# Shaping an antibody against a Micromonosporaceae secreted protein

The target is a secreted protein from Micromonosporaceae, or possibly one domain of it. Its site combines strands rich in aromatic side chains with a proline-containing loop and an acidic loop.

Target sequence: MSGMRRLAYAAATTLLALGGTAIATTPAQAAPPGCWYGDGHYQQAGGFITGYRYWFCEDGNDIPLSVSVQRYLSPGVYETVASGSGEATYYCGGTAYNVYRTTGTSDFAILCS

Starting antibody Fv: VH: EVQLVESGPGLVQPSQSLSITCTVSGFSLENQKIHWVRQSPGKGLEWLGVIGGSGKAFYNAAFISRLSITKDNSKSQVFFKMNSLQPNDTAVYYCDRMGPPFHDQGYWGQGTLVTVSA VL: DVLMTQSPLSLPVSLGDQASISCRSSQTLLDSDGNNRLEWYLQKPGQSPKLLIYKMSNRDYGVPDRFSGSGSGTDFTLKISRVEAEDLGVYYCFQRYKAPFTFGGGTKLEIK

Modelled complex:
């Protein structure tokens, strides 16, 4: 677990330096009052990738937004591998090196196929 | 009585990880947002991230590559972990429950000083 | 990110003076409900910051009425009508409009 995570992070750092750029995909609608837009992801090499996307609200009633996990295929071309409301999880079928993004986030590299 | 108390290591060596536990009392974490802020002489107050009632965290982009915030509602604890510390990460670290309009008063912990040796 | 610029950096006063502290944001803080998501904090030496003003002009519970906040969109002011000794410390503005949330650089209110 720790060794695979370290390798994935090193590879991710290299690929980020080479230049995937996330375009922030803040929803076109204005935020509901007292809420702000937030997105992110978390993952485990060889296991899963989860993206999440919400209006985060001060009253604690966060509003889920559409989110997907996308695999990079070529410049400007991604395939959706998971989607959902509020969060989406892709379960890795193997440990081959790939580049992913989640809605609103920058590209990252991970041992996940 | 609402309280937040940070517990951290004090001294950290360069390149190592920082772990801080925020223990809360007087309210349930189940539907509350807990924010993390640090204060340093060089950079002042910096918002680091927040964990919501659902357990999802949102991070300041400047820290996202090395920061993880998690929690355990049953223990009333929030866990802050930051990797790859450098001397300029020396700061007082706070957890807080921000105040109005959602709460009648904002509550900050007293903070914990973390020193990263030069 | 939303940049928050405070002025002055230091504000020497005599007790009883009126004090005025400015904060400017790099974009509007006006939310869709008509509220400006701007807060003011006071940090006294050795203490955590304490909330004074939320939503630009609302005093937090227990905050004396000599404190008032005002502004529009991107320009905000905290005024203290008669400075008392317990008002001394560093004042921070803080935007809660857009993550990452950001603080101003601080204004130190001190006795000249």

All structures and binding effects described here are predicted by a model, and none is an experimental result. Numbering is sequential along each chain. Binder residues carry VH or VL, and all others are the target's.

At the start, VH Lys33 lies against target Trp36 and Phe56, hydrogen-bonds to the Cys57 backbone and forms a salt bridge with Asp62. VL Ala99 and VL Phe101 also meet Trp36, while VH Lys56 pairs with Glu87 and VL Arg96 with Glu58. Each candidate is compared with the current lead, initially this design.

## Around Trp36 and the target's loops

Q: What do VH P101K, VH F102W and VL D31N do together?

A: They are predicted to be deleterious. In the current lead, VH Phe102 of CDR-H3 rests on target Glu58 and Asp59, VH Pro101 grazes Glu58, and VL Asp31 hydrogen-bonds to the Gly34 backbone. The candidate cannot be placed reliably, so its contacts are unknown.

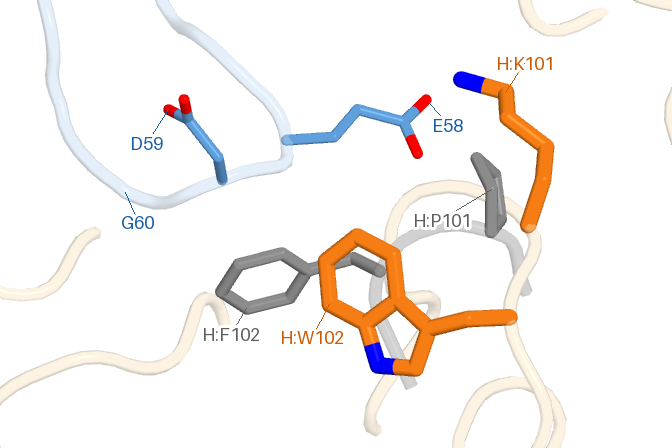
VH F102W and P101K are overlaid on the earlier pose near target Glu58, Asp59 and Gly60, with old side chains gray, new ones orange and target residues blue. The close-ups each come from a single predicted structure, whose polar contacts are dashed; some don't hold up in repeat predictions, and the text doesn't count them.

Q: How about VH K33F, VH F58V and VL D31H?

A: Predicted binding is weaker. Phenylalanine cannot reproduce the salt bridge from VH Lys33 to target Asp62, and valine offers less surface than VH Phe58, which covers Gly38 and Asp39. The VL Asp31 bond to Gly34 is also at stake. Without a dependable pose, these remain possible causes.

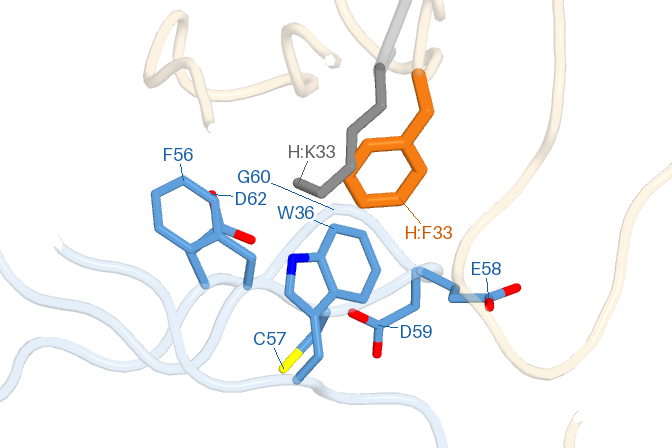
VH K33F is overlaid on the earlier pose near target Trp36, Phe56, Cys57 and Asp62.

Q: What follows from VH P100R, VH P101E and VL F101I?

A: These changes are expected to hurt. The two prolines make little contact but may hold CDR-H3 in shape, and isoleucine removes the VL Phe101 ring beside target Trp36. The model finds no clear arrangement to test either idea.

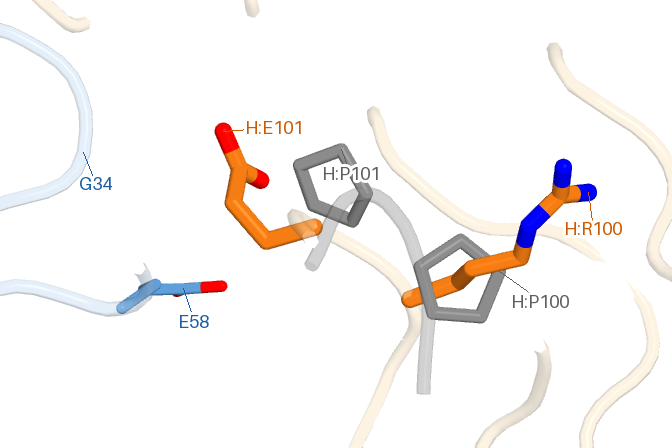
VH P100R and P101E are overlaid on the earlier pose with target Gly34 and Glu58.

Q: What happens with VH S54F and VL S32H?

A: The candidate is less likely to bind, by the model, so the starting design remains the current lead. VH Ser54 brushes target Asp62, and VL Ser32 hydrogen-bonds to the Ala31 backbone. Rings may crowd these spots, though the new pose is too uncertain to tell.

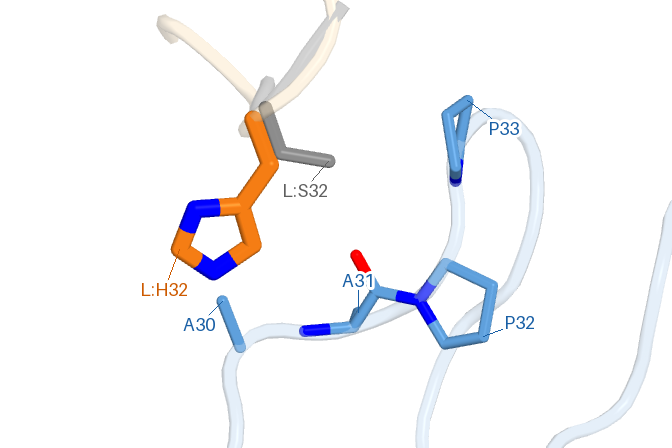
VL S32H is overlaid on the earlier pose beside target Ala30 through Pro33.

## The aromatic strands and their borders

Q: How does a candidate with VH K56Y and VH P101A fare?

A: Predicted binding is stronger, and it becomes the current lead. VH Tyr56 in CDR-H2 trades the lysine's salt bridge for a hydrogen bond to target Glu87 and settles against Tyr42, Tyr52 and Tyr54. A ring plausibly suits this tyrosine cluster. However, VH Ala101 also gives up a faint touch on Glu58, and the pose shifts, bringing VH Ser54 onto Tyr54 and drawing VH Lys33 off Trp36 and Phe56.

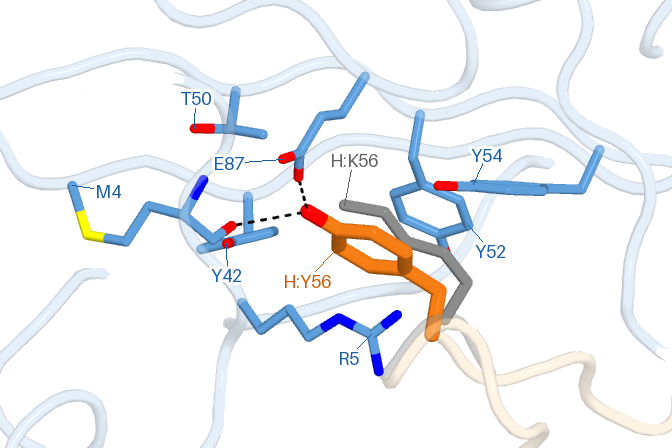
VH K56Y is shown among target Tyr42, Tyr52, Tyr54 and Glu87, with the old binder overlaid on the new pose.

Q: What is the effect of VH Y56H, VH F102G and VL A99P?

A: The set is predicted to be beneficial and is carried forward. VH His56 keeps the three target tyrosines and the Glu87 hydrogen bond, and VL Pro99 meets Trp36 as alanine does. VH Phe102 by now has no lasting contact to lose. A shift brings VL Arg37 against Gly34 and parts VH Ser54 from Asp62. The contacts do not clearly explain the gain.

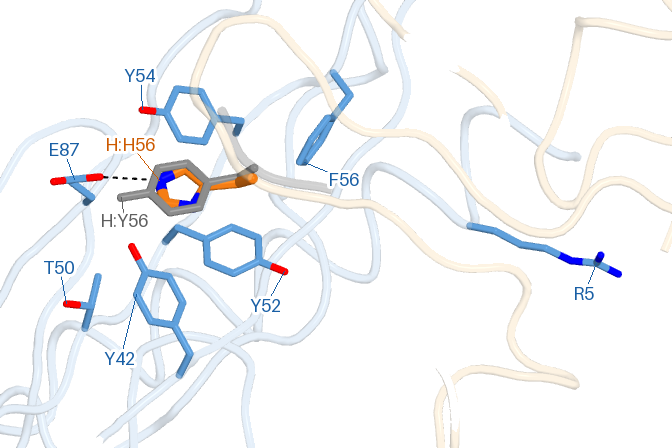
VH Y56H is shown with target Tyr42, Tyr52, Tyr54 and Glu87.

Q: Where do VH K33Y, VL K55R and VL P99G take the design?

A: Predicted binding is much weaker. VH Tyr33 touches more target residues than the lysine, but replaces the Asp62 salt bridge with a hydrogen bond. VL Gly99 loses Trp36, and VL Arg55 loses a marginal contact with Glu58. The missing charge, the reduced cover on Trp36, or both may be responsible.

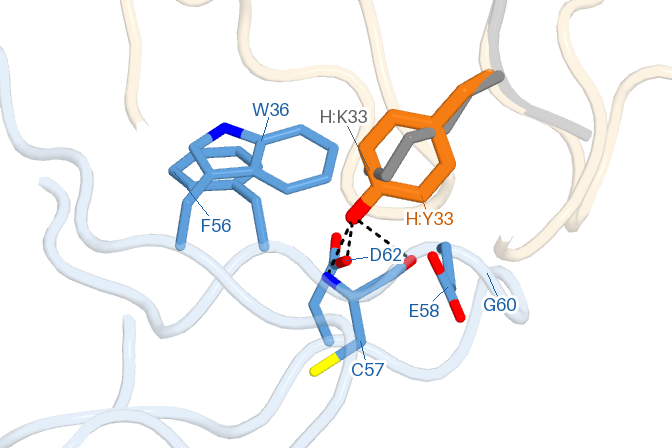
VH K33Y is shown near target Trp36, Phe56, Cys57 and Asp62, with the old binder overlaid on the new pose.

Q: What about VH G53P with VL D33N?

A: The pair is expected to hurt badly. VH Gly53 only skims target Asp62, whereas proline presses on Gly60 and Asn61. VL Asn33 exchanges contact with Pro33 for a hydrogen bond to the Cys35 backbone. The antibody adopts a different pose, perhaps because proline restricts a CDR-H2 backbone that needs glycine's freedom.

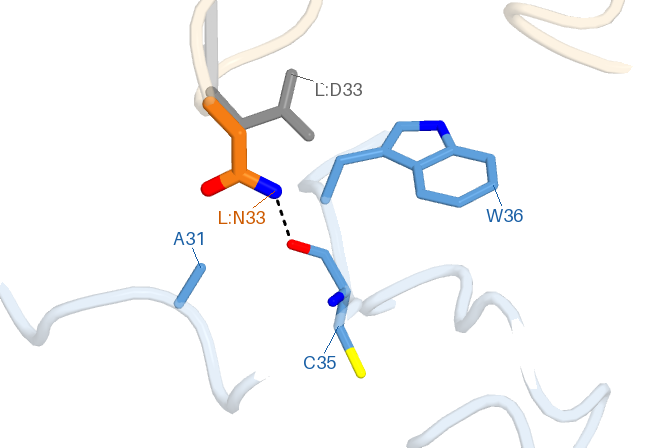
VL D33N is shown near target Ala31, Cys35 and Trp36, with the old binder overlaid on the new pose.

Q: What comes of VH S54K, VH H56Y and VH F58I?

A: This candidate is more likely to bind, by the model, and becomes the current lead. VH Lys54 hydrogen-bonds to target Tyr54, where serine simply rests. VH Tyr56 adds packing against Phe56 and Glu87, and VH Ile58 adds Asp39 while keeping Trp36, Gly38 and Phe56. As the pose shifts, VH Val50 reaches Trp36. Fuller coverage of the strands may explain the gain.

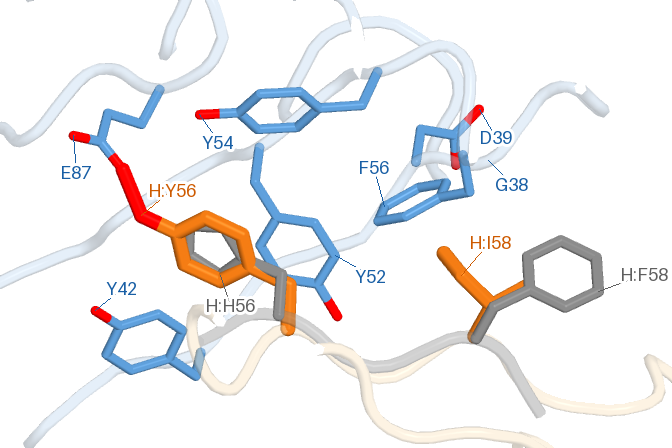
VH H56Y and F58I are shown with target Gly38, Asp39, Tyr42, Tyr52, Tyr54, Phe56 and Glu87.

## CDR-H2 and the contacts around target Glu58

Q: How do VH K54L, VH A57M and VL R37L affect the design?

A: They are predicted to be strongly deleterious. VL Leu37 loses the arginine's salt bridge to target Glu58, and VH Leu54 touches Tyr54 without a hydrogen bond. VH Met57 keeps the backbone bond to Tyr52 and reaches Ala8, while VL Asp31 lets go of Pro33 and Gly34. The added hydrophobic contact apparently cannot replace the polar links.

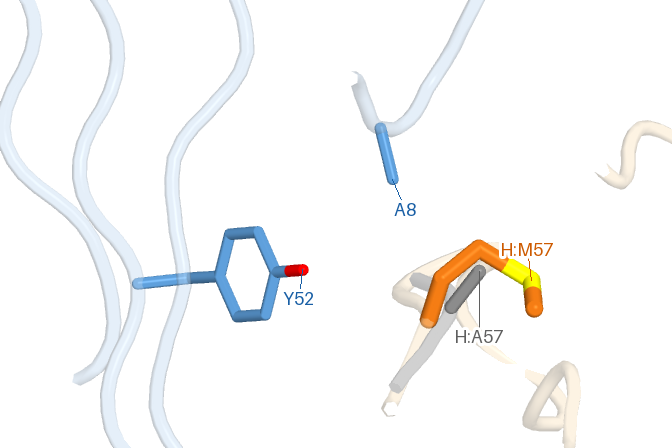
VH A57M is shown with target Ala8 and Tyr52, with the old binder overlaid on the new pose.

Q: And VH Y56F, VL D31N and VL R37K?

A: The combination is predicted to be neutral, and the current lead stays. VH Phe56 holds the three target tyrosines without the Glu87 hydrogen bond. VL Asn31 retains the Gly34 bond, and VL Lys37 preserves a Glu58 salt bridge, although VL Arg96 loses its own. Conserving the ring and the charge may be enough.

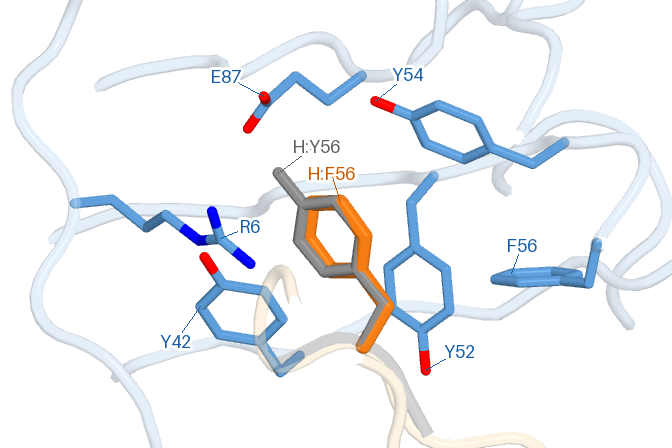
VH Y56F is shown among target Tyr42, Tyr52, Tyr54 and Glu87.

Q: What results from VH A57P, VH P100T and VL Y97L?

A: These changes are expected to help and are carried forward. VH Pro57 keeps the backbone bond to target Tyr52 and now also leans on that residue. VH Thr100 retains the proline's Asp59 contact, adding packing on Glu58 and a hydrogen bond to its backbone. VL Leu97, like the tyrosine, is peripheral. Either VH change could contribute, but neither is tested alone.

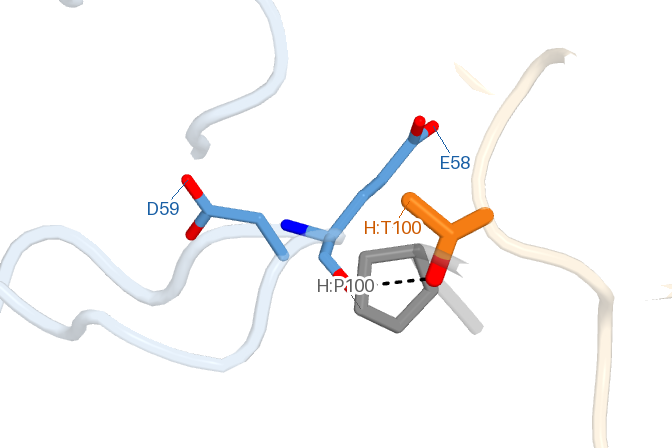
VH P100T is shown beside target Glu58 and Asp59, with the old binder overlaid on the new pose.

Q: What do VH I58L, VL R37Y and VL M56A bring?

A: Predicted binding weakens. Of the isoleucine's partners, target Trp36, Gly38, Asp39 and Phe56, VH Leu58 keeps only Gly38, suggesting that side-chain shape matters. VL Tyr37 swaps the Glu58 salt bridge for packing and a hydrogen bond at Gly34. VL position 56 has no stable contact either way.

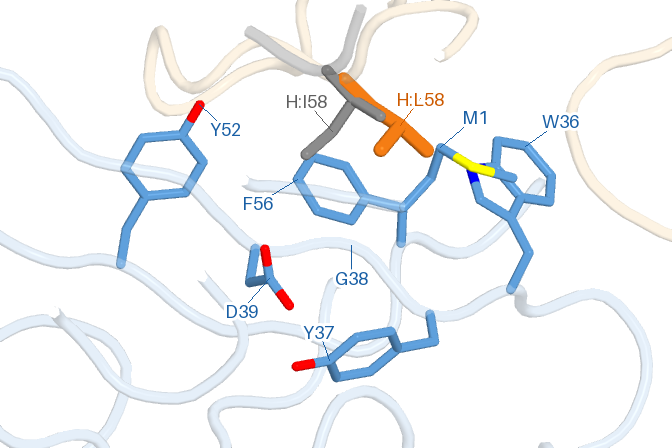
VH I58L is shown with target Trp36, Gly38, Asp39 and Phe56.

Q: How does VH K54W with VH Y59V compare?

A: By the model, it is less likely to bind. VH Trp54 gives up the lysine's contact with target Tyr54 and merely grazes Asp62. VH position 59 has no regular partner before or after, yet VH Val50 and VH Ile58 both lose Trp36, possibly through an indirect disturbance of CDR-H2.

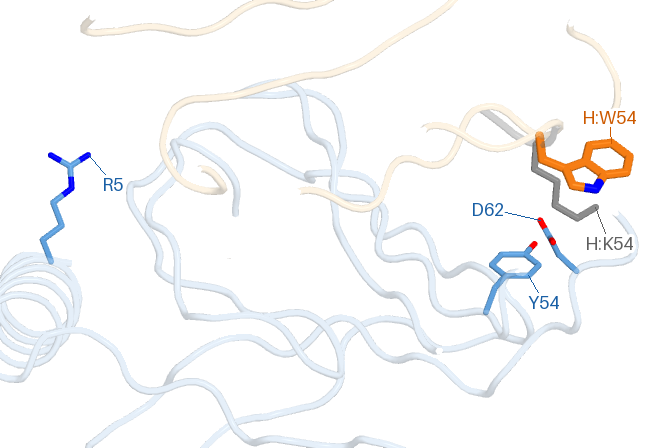
VH K54W is shown near target Arg5, Tyr54 and Asp62.

Q: What happens with VH G55N, VH I58A and VL R37N?

A: Predicted binding is far weaker. VH Ala58 scarcely reaches target Trp36, VL Asn37 loses the Glu58 salt bridge, and VH Asn55, like glycine, finds no partner. The pose shifts, breaking the hydrogen bonds from VH Pro57 to Tyr52 and VH Thr100 to Glu58. Shortening two contacting side chains probably loosens the wider interface.

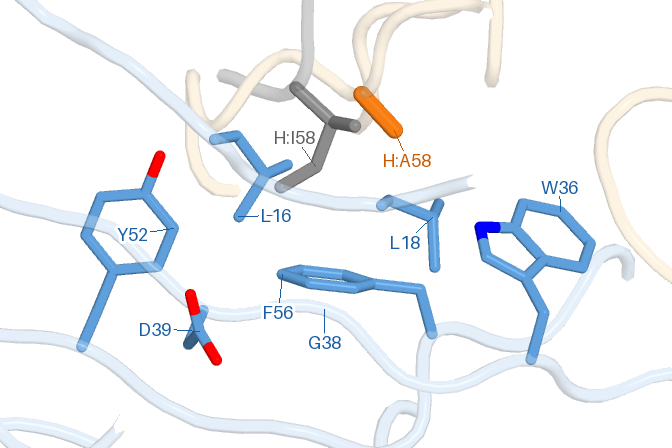
VH I58A is shown with target Trp36, Gly38, Asp39, Tyr52 and Phe56.

## The whole interface

The best design carries VH S54K, K56Y, A57P, F58I, P100T, P101A and F102G, with VL Y97L and A99P. Its predicted binding is far stronger than the starting design's, and its interface is modelled with confidence.

Final sequence: VH: EVQLVESGPGLVQPSQSLSITCTVSGFSLENQKIHWVRQSPGKGLEWLGVIGGKGYPIYNAAFISRLSITKDNSKSQVFFKMNSLQPNDTAVYYCDRMGTAGHDQGYWGQGTLVTVSA VL: DVLMTQSPLSLPVSLGDQASISCRSSQTLLDSDGNNRLEWYLQKPGQSPKLLIYKMSNRDYGVPDRFSGSGSGTDFTLKISRVEAEDLGVYYCFQRLKPPFTFGGGTKLEIK

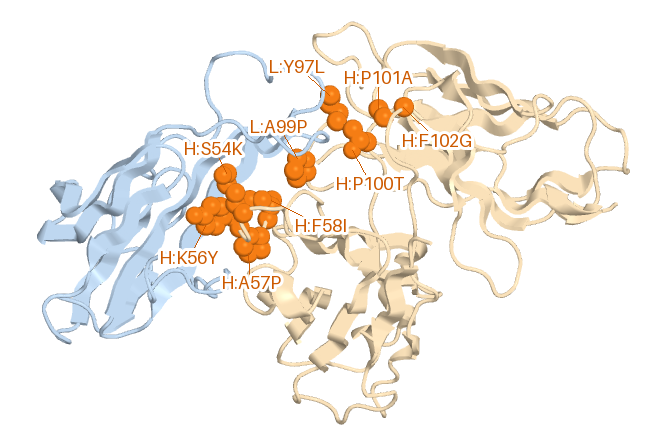
The final complex shows the target in pale blue, the binder in pale orange and side chains that differ from the start as orange spheres.

Because every candidate combines changes, preferences at single positions are inferences. On the strands, the predictions favor an aromatic ring at VH 56 against the target tyrosines, VH Pro57 beside Tyr52, and VH Ile58 spanning Trp36 and Phe56. VH Val50, VL Pro99 and VL Phe101 add nonpolar cover around Trp36.

At the acidic loop, they favor positive side chains: VH Lys33 for Asp62, and VL Arg96 plus arginine or lysine at VL 37 for Glu58, whose backbone also bonds to VH Thr100. Small polar residues at VL 31 and VL 32 suit the backbone of the proline-containing loop.

The predictions argue against removing the charge at VH 33 or VL 37, putting valine, leucine or alanine at VH 58, placing bulky hydrophobic residues at VH 54, or introducing proline at VH 53.